# Minibinder variants against mitochondrial adenylate kinase 4

The target was mitochondrial adenylate kinase 4: MASKLLRAVILGPPGSGKGTVCQRIAQNFGLQHLSSGHFLRENIKANTEVGDMAKQYIEKGLLVPDHVITRLMLLELENRRGEHWLLDGFPRTLVQAEALDRLCDLDLVITLNIPFETLKDRLSRRWIHPPSGRVYNLDFNPPHVHGMDDVTGEPLVQQEDDKPEAVAARLRQYKDVAKPVIELYKSRGVLHQFSGTETNKIWPYVYTLFSNKITPVQSKEAY

The starting minibinder was: MNAFNQVLYRFLVDEEDDEELKTEAAEFLRKIGAEEERLGRPLSRREAIERLLDFVDEFFARRR

Predicted structure:
Amino acid sequence: MASKLLRAVILGPPGSGKGTVCQRIAQNFGLQHLSSGHFLRENIKANTEVGDMAKQYIEKGLLVPDHVITRLMLLELENRRGEHWLLDGFPRTLVQAEALDRLCDLDLVITLNIPFETLKDRLSRRWIHPPSGRVYNLDFNPPHVHGMDDVTGEPLVQQEDDKPEAVAARLRQYKDVAKPVIELYKSRGVLHQFSGTETNKIWPYVYTLFSNKITPVQSKEAY
Amino acid sequence: MNAFNQVLYRFLVDEEDDEELKTEAAEFLRKIGAEEERLGRPLSRREAIERLLDFVDEFFARRR
Repeated sequence: MASKLLRAVILGPPGSGKGTVCQRIAQNFGLQHLSSGHFLRENIKANTEVGDMAKQYIEKGLLVPDHVITRLMLLELENRRGEHWLLDGFPRTLVQAEALDRLCDLDLVITLNIPFETLKDRLSRRWIHPPSGRVYNLDFNPPHVHGMDDVTGEPLVQQEDDKPEAVAARLRQYKDVAKPVIELYKSRGVLHQFSGTETNKIWPYVYTLFSNKITPVQSKEAY
Repeated sequence: MNAFNQVLYRFLVDEEDDEELKTEAAEFLRKIGAEEERLGRPLSRREAIERLLDFVDEFFARRR
């Protein structure tokens, strides 16, 4: 009997742990984890037209425009109509979500709902050594000596963009841009929201949802 | 260099929002710092892009 292909999207604010959840879904259910970052890197290395455009922005220290990301994603997804996939990092805007709708129907959209203060605290933990560009995180990769660069012994700094006020503004902007996307998928009856502060607490519910739609793969590292 | 490194890290590491990647990327950047000291100069923007792209691709290749 022919099986229906599963097409899923994951949404989440910065600091939500979205990539970790995606990895677990892909491993447990055999979905292709398709990230905008992966396609961007692949196209840059292959010197495609879209890759070259993106590389020019990156070399200038600029963000890659949304229309470049959209073109990239739609081209890559056209070649994957025959696969189960989980899409990560796209769509990020309503315009992108509408573009994706013209390509396919989604079966599931999951969103991670993490308390604002939790996200703010997570995103305020980054410290850098400006002369070298080395990056530290007080939770995941702290310096050996508090406040000091491991290589030079020079003081670390927190950039303005990582201070709580700037982080809060960035999270509010995410919320404003994501709201119409979430509302679109909610109106389609495909939105599933998972709340919590930690991936391990959220994971059992995500696992249950996907198990209802697709049979888990027999182990290879499914934990 | 600091602004550029922030944009590069954001695009190649932060956008993935993966805790294991963030941990390994921070260690990788420490290795780059040691290389810059041996060279007596910072890496160019092109060199930094190439190194981090290769690192991220190798990271995900190991997990497949």

Every structure here was computed, and each effect reflects how a predicted interface scored, with nothing measured.

## The phosphate-binding loop and the target's strands

D17L+F60W was predicted to be strongly deleterious, so the starting design remained the incumbent. Asp17, in the loop after the binder's first helix, had hydrogen-bonded to the backbone of target Ser16, Gly17 and Lys18, while Phe60 in helix 3 had rested against target Arg41. The variant could not be placed reliably on the target. A phosphate-binding loop plausibly suits a carboxylate better than leucine, but the bulkier tryptophan may also have contributed.

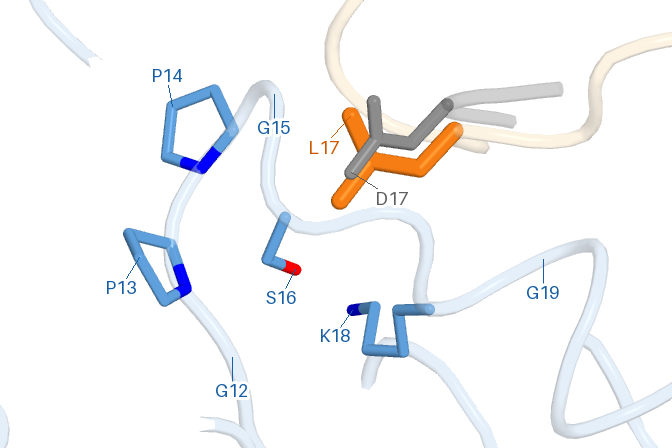
D17L beside target residues Gly12 to Ser16, Lys18 and Gly19, with the old side chain gray, the new one orange and the target's residues blue. Each close-up shows one of several predicted models, with close polar atoms joined by dashes; some don't hold up in repeat predictions, and the text doesn't count them.

R30Y, in helix 2, scored far above the incumbent and replaced it. Arg30 had contacted target Arg134, Tyr136 and Asn141 and formed a salt bridge with Asp150. In a shifted pose, Tyr30 lay against target Ile128 and Gly133 and hydrogen-bonded to Gln159, a setting suited to an aromatic ring with a polar tip. Binder Tyr9 gained a hydrogen bond to target Arg126, and binder Arg10 escaped the like charges of target Arg126 and Arg170, although binder Asp14 lost its salt bridge. The benefit probably reflected this whole rearrangement.

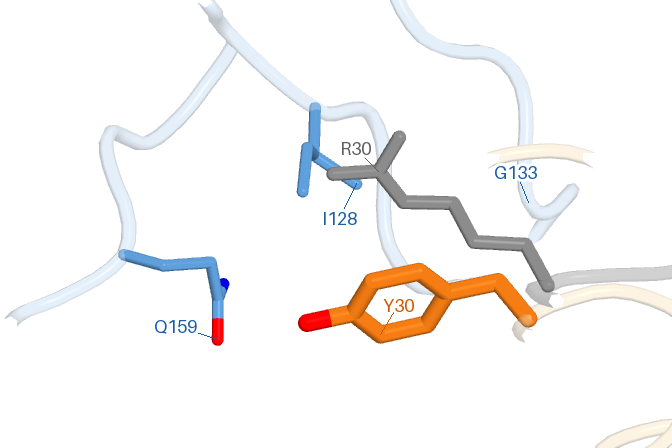
R30Y with target Ile128, Gly133 and Gln159, the old binder overlaid on the new pose.

E16D+R46S was predicted to be beneficial, and both mutations were carried forward. At the end of helix 1, the shorter Asp16 kept the salt bridge to target Arg41 but gave up glutamate's hydrogen bonds to target Ser35 and His38. In helix 3, Arg46 had only grazed target Glu59, whereas Ser46 hydrogen-bonded to target Lys55. A small uncharged residue may sit more comfortably beside that lysine, though neither mutation was tried alone.

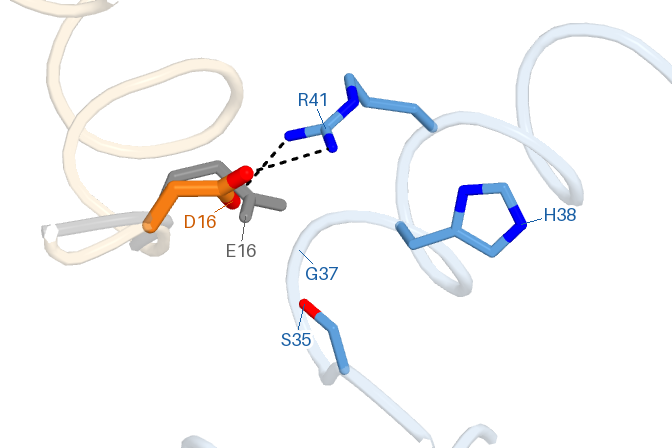
E16D with target Ser35, Gly37, His38 and Arg41.

E27V scored far below the incumbent and was dropped. Glu27, in helix 2, had lain along target Arg134 and Val135, and with valine no dependable pose emerged. Possible reasons include removing a negative charge beside an arginine and putting a short, beta-branched residue into a helix.

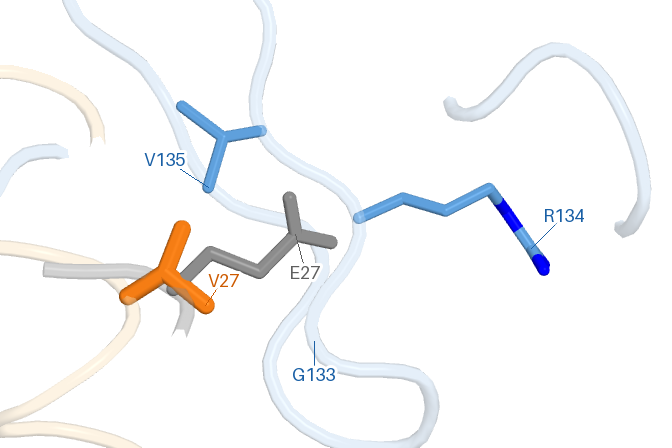
E27V with target Gly133, Arg134 and Val135.

## Along the binder's second and third helices

S44P, in the loop before helix 3, was predicted to be beneficial and joined the incumbent. Neither serine nor proline touched the target consistently, so direct contacts did not explain the gain. Elsewhere, binder Asp17 acquired a salt bridge to target Lys18 and binder Tyr30 settled against target Gln159, while binder Lys31 left target Gly133. Proline may have stiffened the loop and helped position the helices.

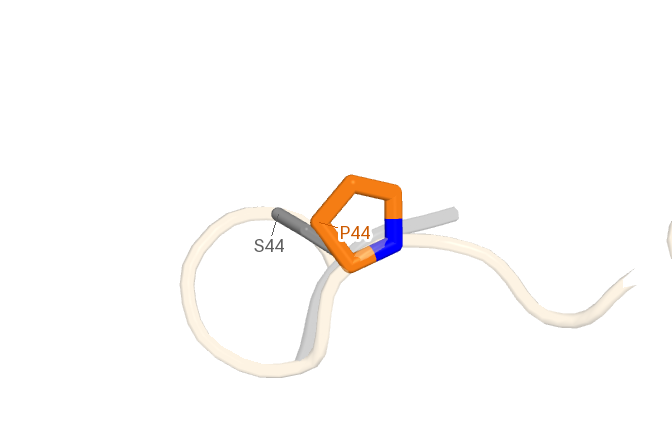
S44P, with no target residue near enough to be drawn.

R45D+V56E, both in helix 3, was predicted to be highly deleterious and was discarded. Arg45 had leaned on target Glu59 and hydrogen-bonded to its backbone, and Val56 had sat against target Arg41. The variant's placement was too uncertain to assign contacts. Aspartate might have been repelled by Glu59, or glutamate might have spoiled the nonpolar contact along Arg41; the pairing left these possibilities unresolved.

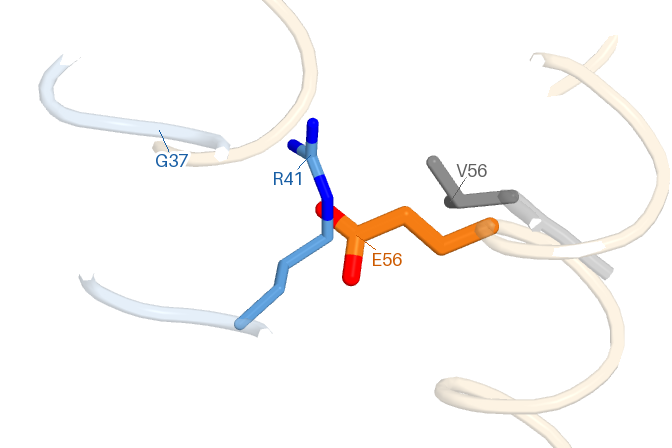
V56E with target Gly37 and Arg41, the variant overlaid on the earlier design's pose.

K22Q+T23Y, in helix 2, scored about level with the incumbent and was not kept. Lys22 had made a backbone hydrogen bond to target Arg126, which Gln22 hardly reached. Thr23 had touched target Val135 and Phe140; the larger Tyr23 also covered Tyr136, Asn137 and Asn141, hydrogen-bonding to Asn141 and the Val135 backbone. However, binder Glu19 and Glu20 lost contact with target Phe140, so gains and losses may have cancelled.

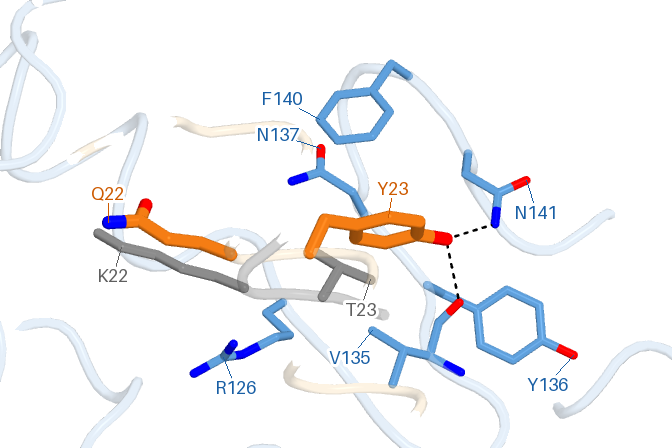
K22Q+T23Y with target Arg126, Val135, Tyr136, Asn137, Phe140 and Asn141.

## The target's Leu62 to Val64 loop

F11N, in helix 1, scored above the incumbent and took its place. Phe11 had made hydrophobic contacts with target Leu40, Leu63, Val64 and Ile69. Asn11 instead nestled against target Ile58 and Leu63 and hydrogen-bonded to the backbone of Leu62 and Val64. Even a loop of hydrophobic residues has polar backbone groups, and satisfying them with an amide may have outweighed the packing lost here and at binder Val7, Leu8 and Arg10. Binder Asp54 also gained a salt bridge to target Lys45.

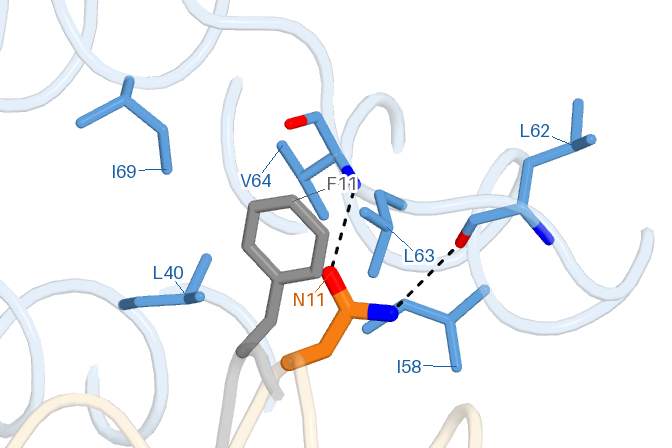
F11N with target Leu40, Ile58, Leu62, Leu63, Val64 and Ile69.

## Around target Lys45 and Phe140

D54E, in helix 3, was predicted to be neutral, and the incumbent stayed. The longer glutamate lost aspartate's salt bridge to target Lys45 and found no lasting partner. Binder Asp57 gained packing against that lysine, which may have compensated.

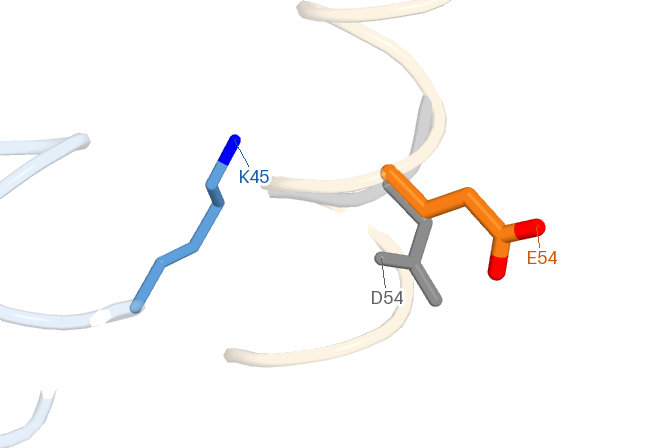
D54E with target Lys45.

E20D, in helix 2, likewise scored about the same as the incumbent and was left out. Glu20 had reached target Phe140, whereas the shorter aspartate made no stable contact. Binder Glu27 also lost its hydrogen bond to the backbone of target Val135, suggesting that neither interaction mattered much.

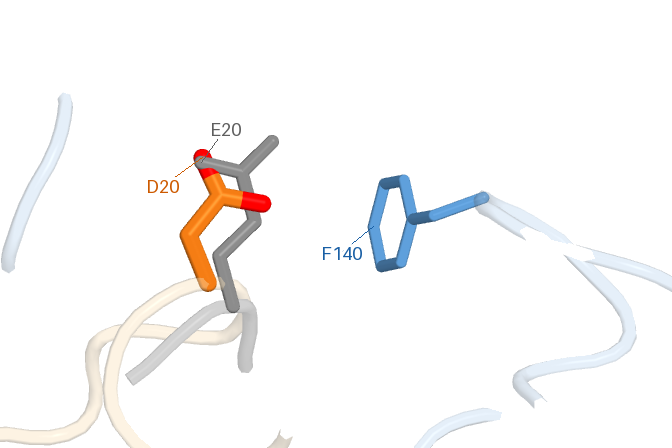
E20D with target Phe140.

For R10S+D57R the prediction was neutral, and neither mutation was retained. In helix 1, Ser10 gave up arginine's salt bridge to target Asp161 and merely brushed target Leu63. In helix 3, Arg57 traded aspartate's salt bridge with target Lys45 for one with target Glu42, while bringing its positive charge close to Lys45. Binder Glu50 took over pairing with that lysine, so this surface appeared able to rearrange its charge pairs.

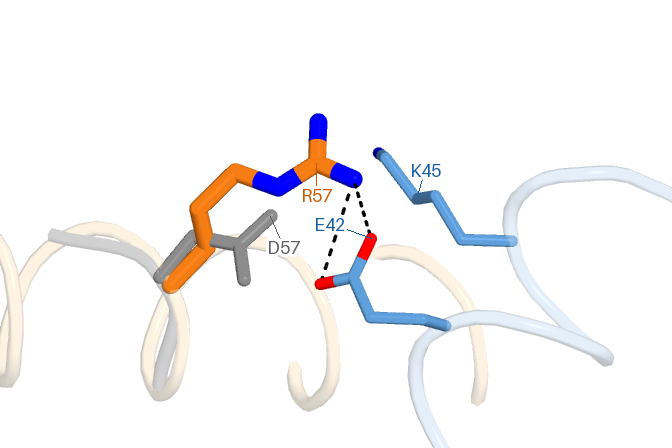
D57R with target Glu42 and Lys45.

## The target's helices at Leu40 and Ile58

L12Q, in helix 1, scored below the incumbent and was rejected. Leu12 had fitted against target Leu40 and Ile58. Gln12 kept the backbone hydrogen bond to target Arg41 but lost that packing. A polar amide probably suited this hydrophobic patch poorly, and new contacts elsewhere, including a salt bridge from binder Glu50 to target Lys55, did not make up the difference.

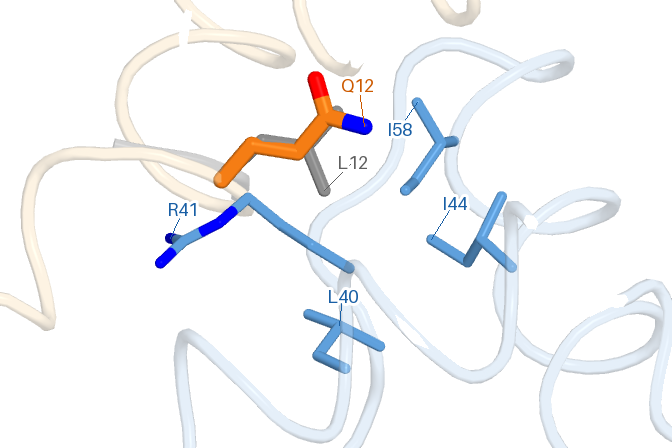
L12Q with target Leu40, Arg41, Ile44 and Ile58.

R45H, at the start of helix 3, was predicted to be neutral and was not adopted. Histidine reproduced both arginine's packing against target Glu59 and its hydrogen bond to that residue's backbone. A hydrogen-bond donor therefore seemed sufficient here, even without a full positive charge.

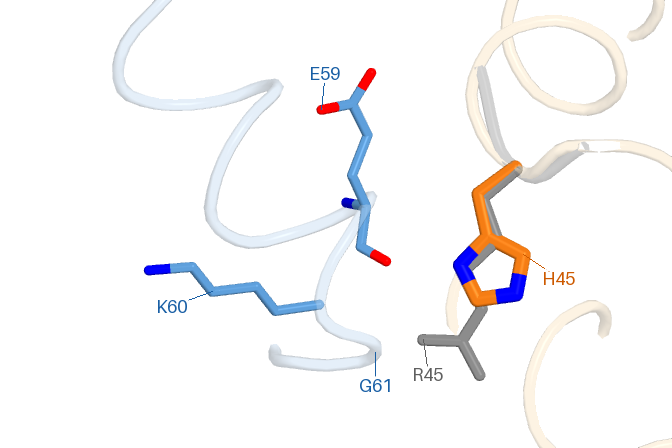
R45H with target Glu59, Lys60 and Gly61.

## Beside target Arg126

A26F, in helix 2, scored on a par with the incumbent, which was retained. Alanine had already touched target Arg126, and the phenyl ring extended to target Gln159. Binder Tyr30 gained contact with target Pro130 but lost its hydrogen bond to Gln159, perhaps offsetting the added packing.

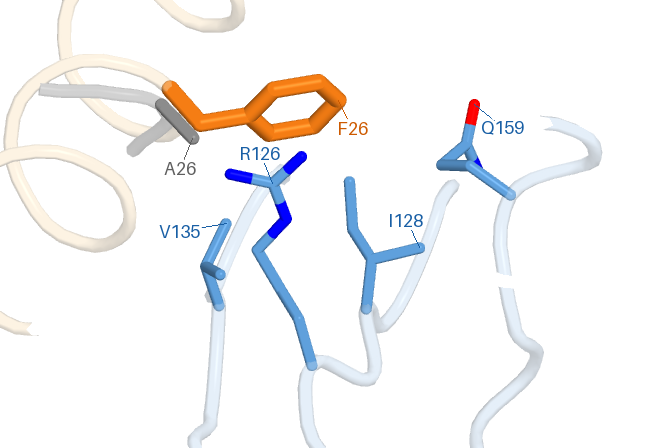
A26F with target Arg126, Ile128, Val135 and Gln159.

A26R was also predicted to be neutral, so alanine stayed. Arg26 kept the contact with target Arg126 and added a salt bridge to target Asp162, but placed like charges side by side. Binder Lys22 and Glu27 lost their hydrogen bonds to target Arg126 and Val135, respectively. The position apparently had room for either large residue, with no net reward.

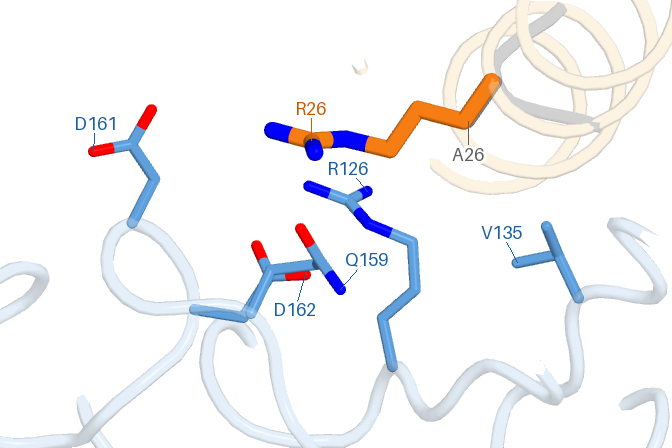
A26R with target Arg126, Val135, Gln159, Asp161 and Asp162.

## The whole interface

The best design carried F11N+E16D+R30Y+S44P+R46S and scored far above the start, with a confidently predicted interface. Its sequence was: MNAFNQVLYRNLVDEDDDEELKTEAAEFLYKIGAEEERLGRPLPRSEAIERLLDFVDEFFARRR

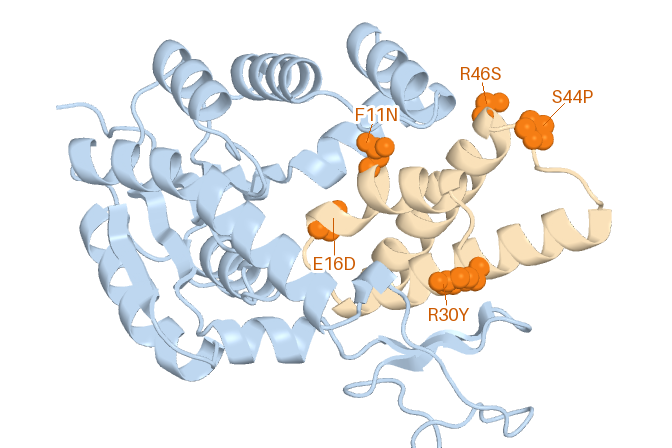
The final complex, with the target pale blue, the binder pale orange and side chains that differ from the start shown as orange spheres.

The predictions favored a binder spanning the target's strands and its helical face. The best-supported choices were tyrosine at binder position 30 against target Ile128 and Gln159, a small amide at 11 for the backbone of target Leu62 and Val64, and a hydrophobic residue at 12 against target Leu40 and Ile58. They also favored glutamate over valine at 27, beside target Arg134, and proline at 44, outside the contact surface.

Less certainly, because the evidence came largely from paired mutations, they favored aspartates at binder positions 16 and 17 for target Arg41 and the phosphate-binding loop, a hydrogen-bond donor at 45, serine at 46 and a nonpolar residue at 56. The changes to avoid were L12Q, E27V and the pairs D17L+F60W and R45D+V56E. Extra bulk at binder position 26 and reshuffled charges around target Lys45 brought no predicted gain.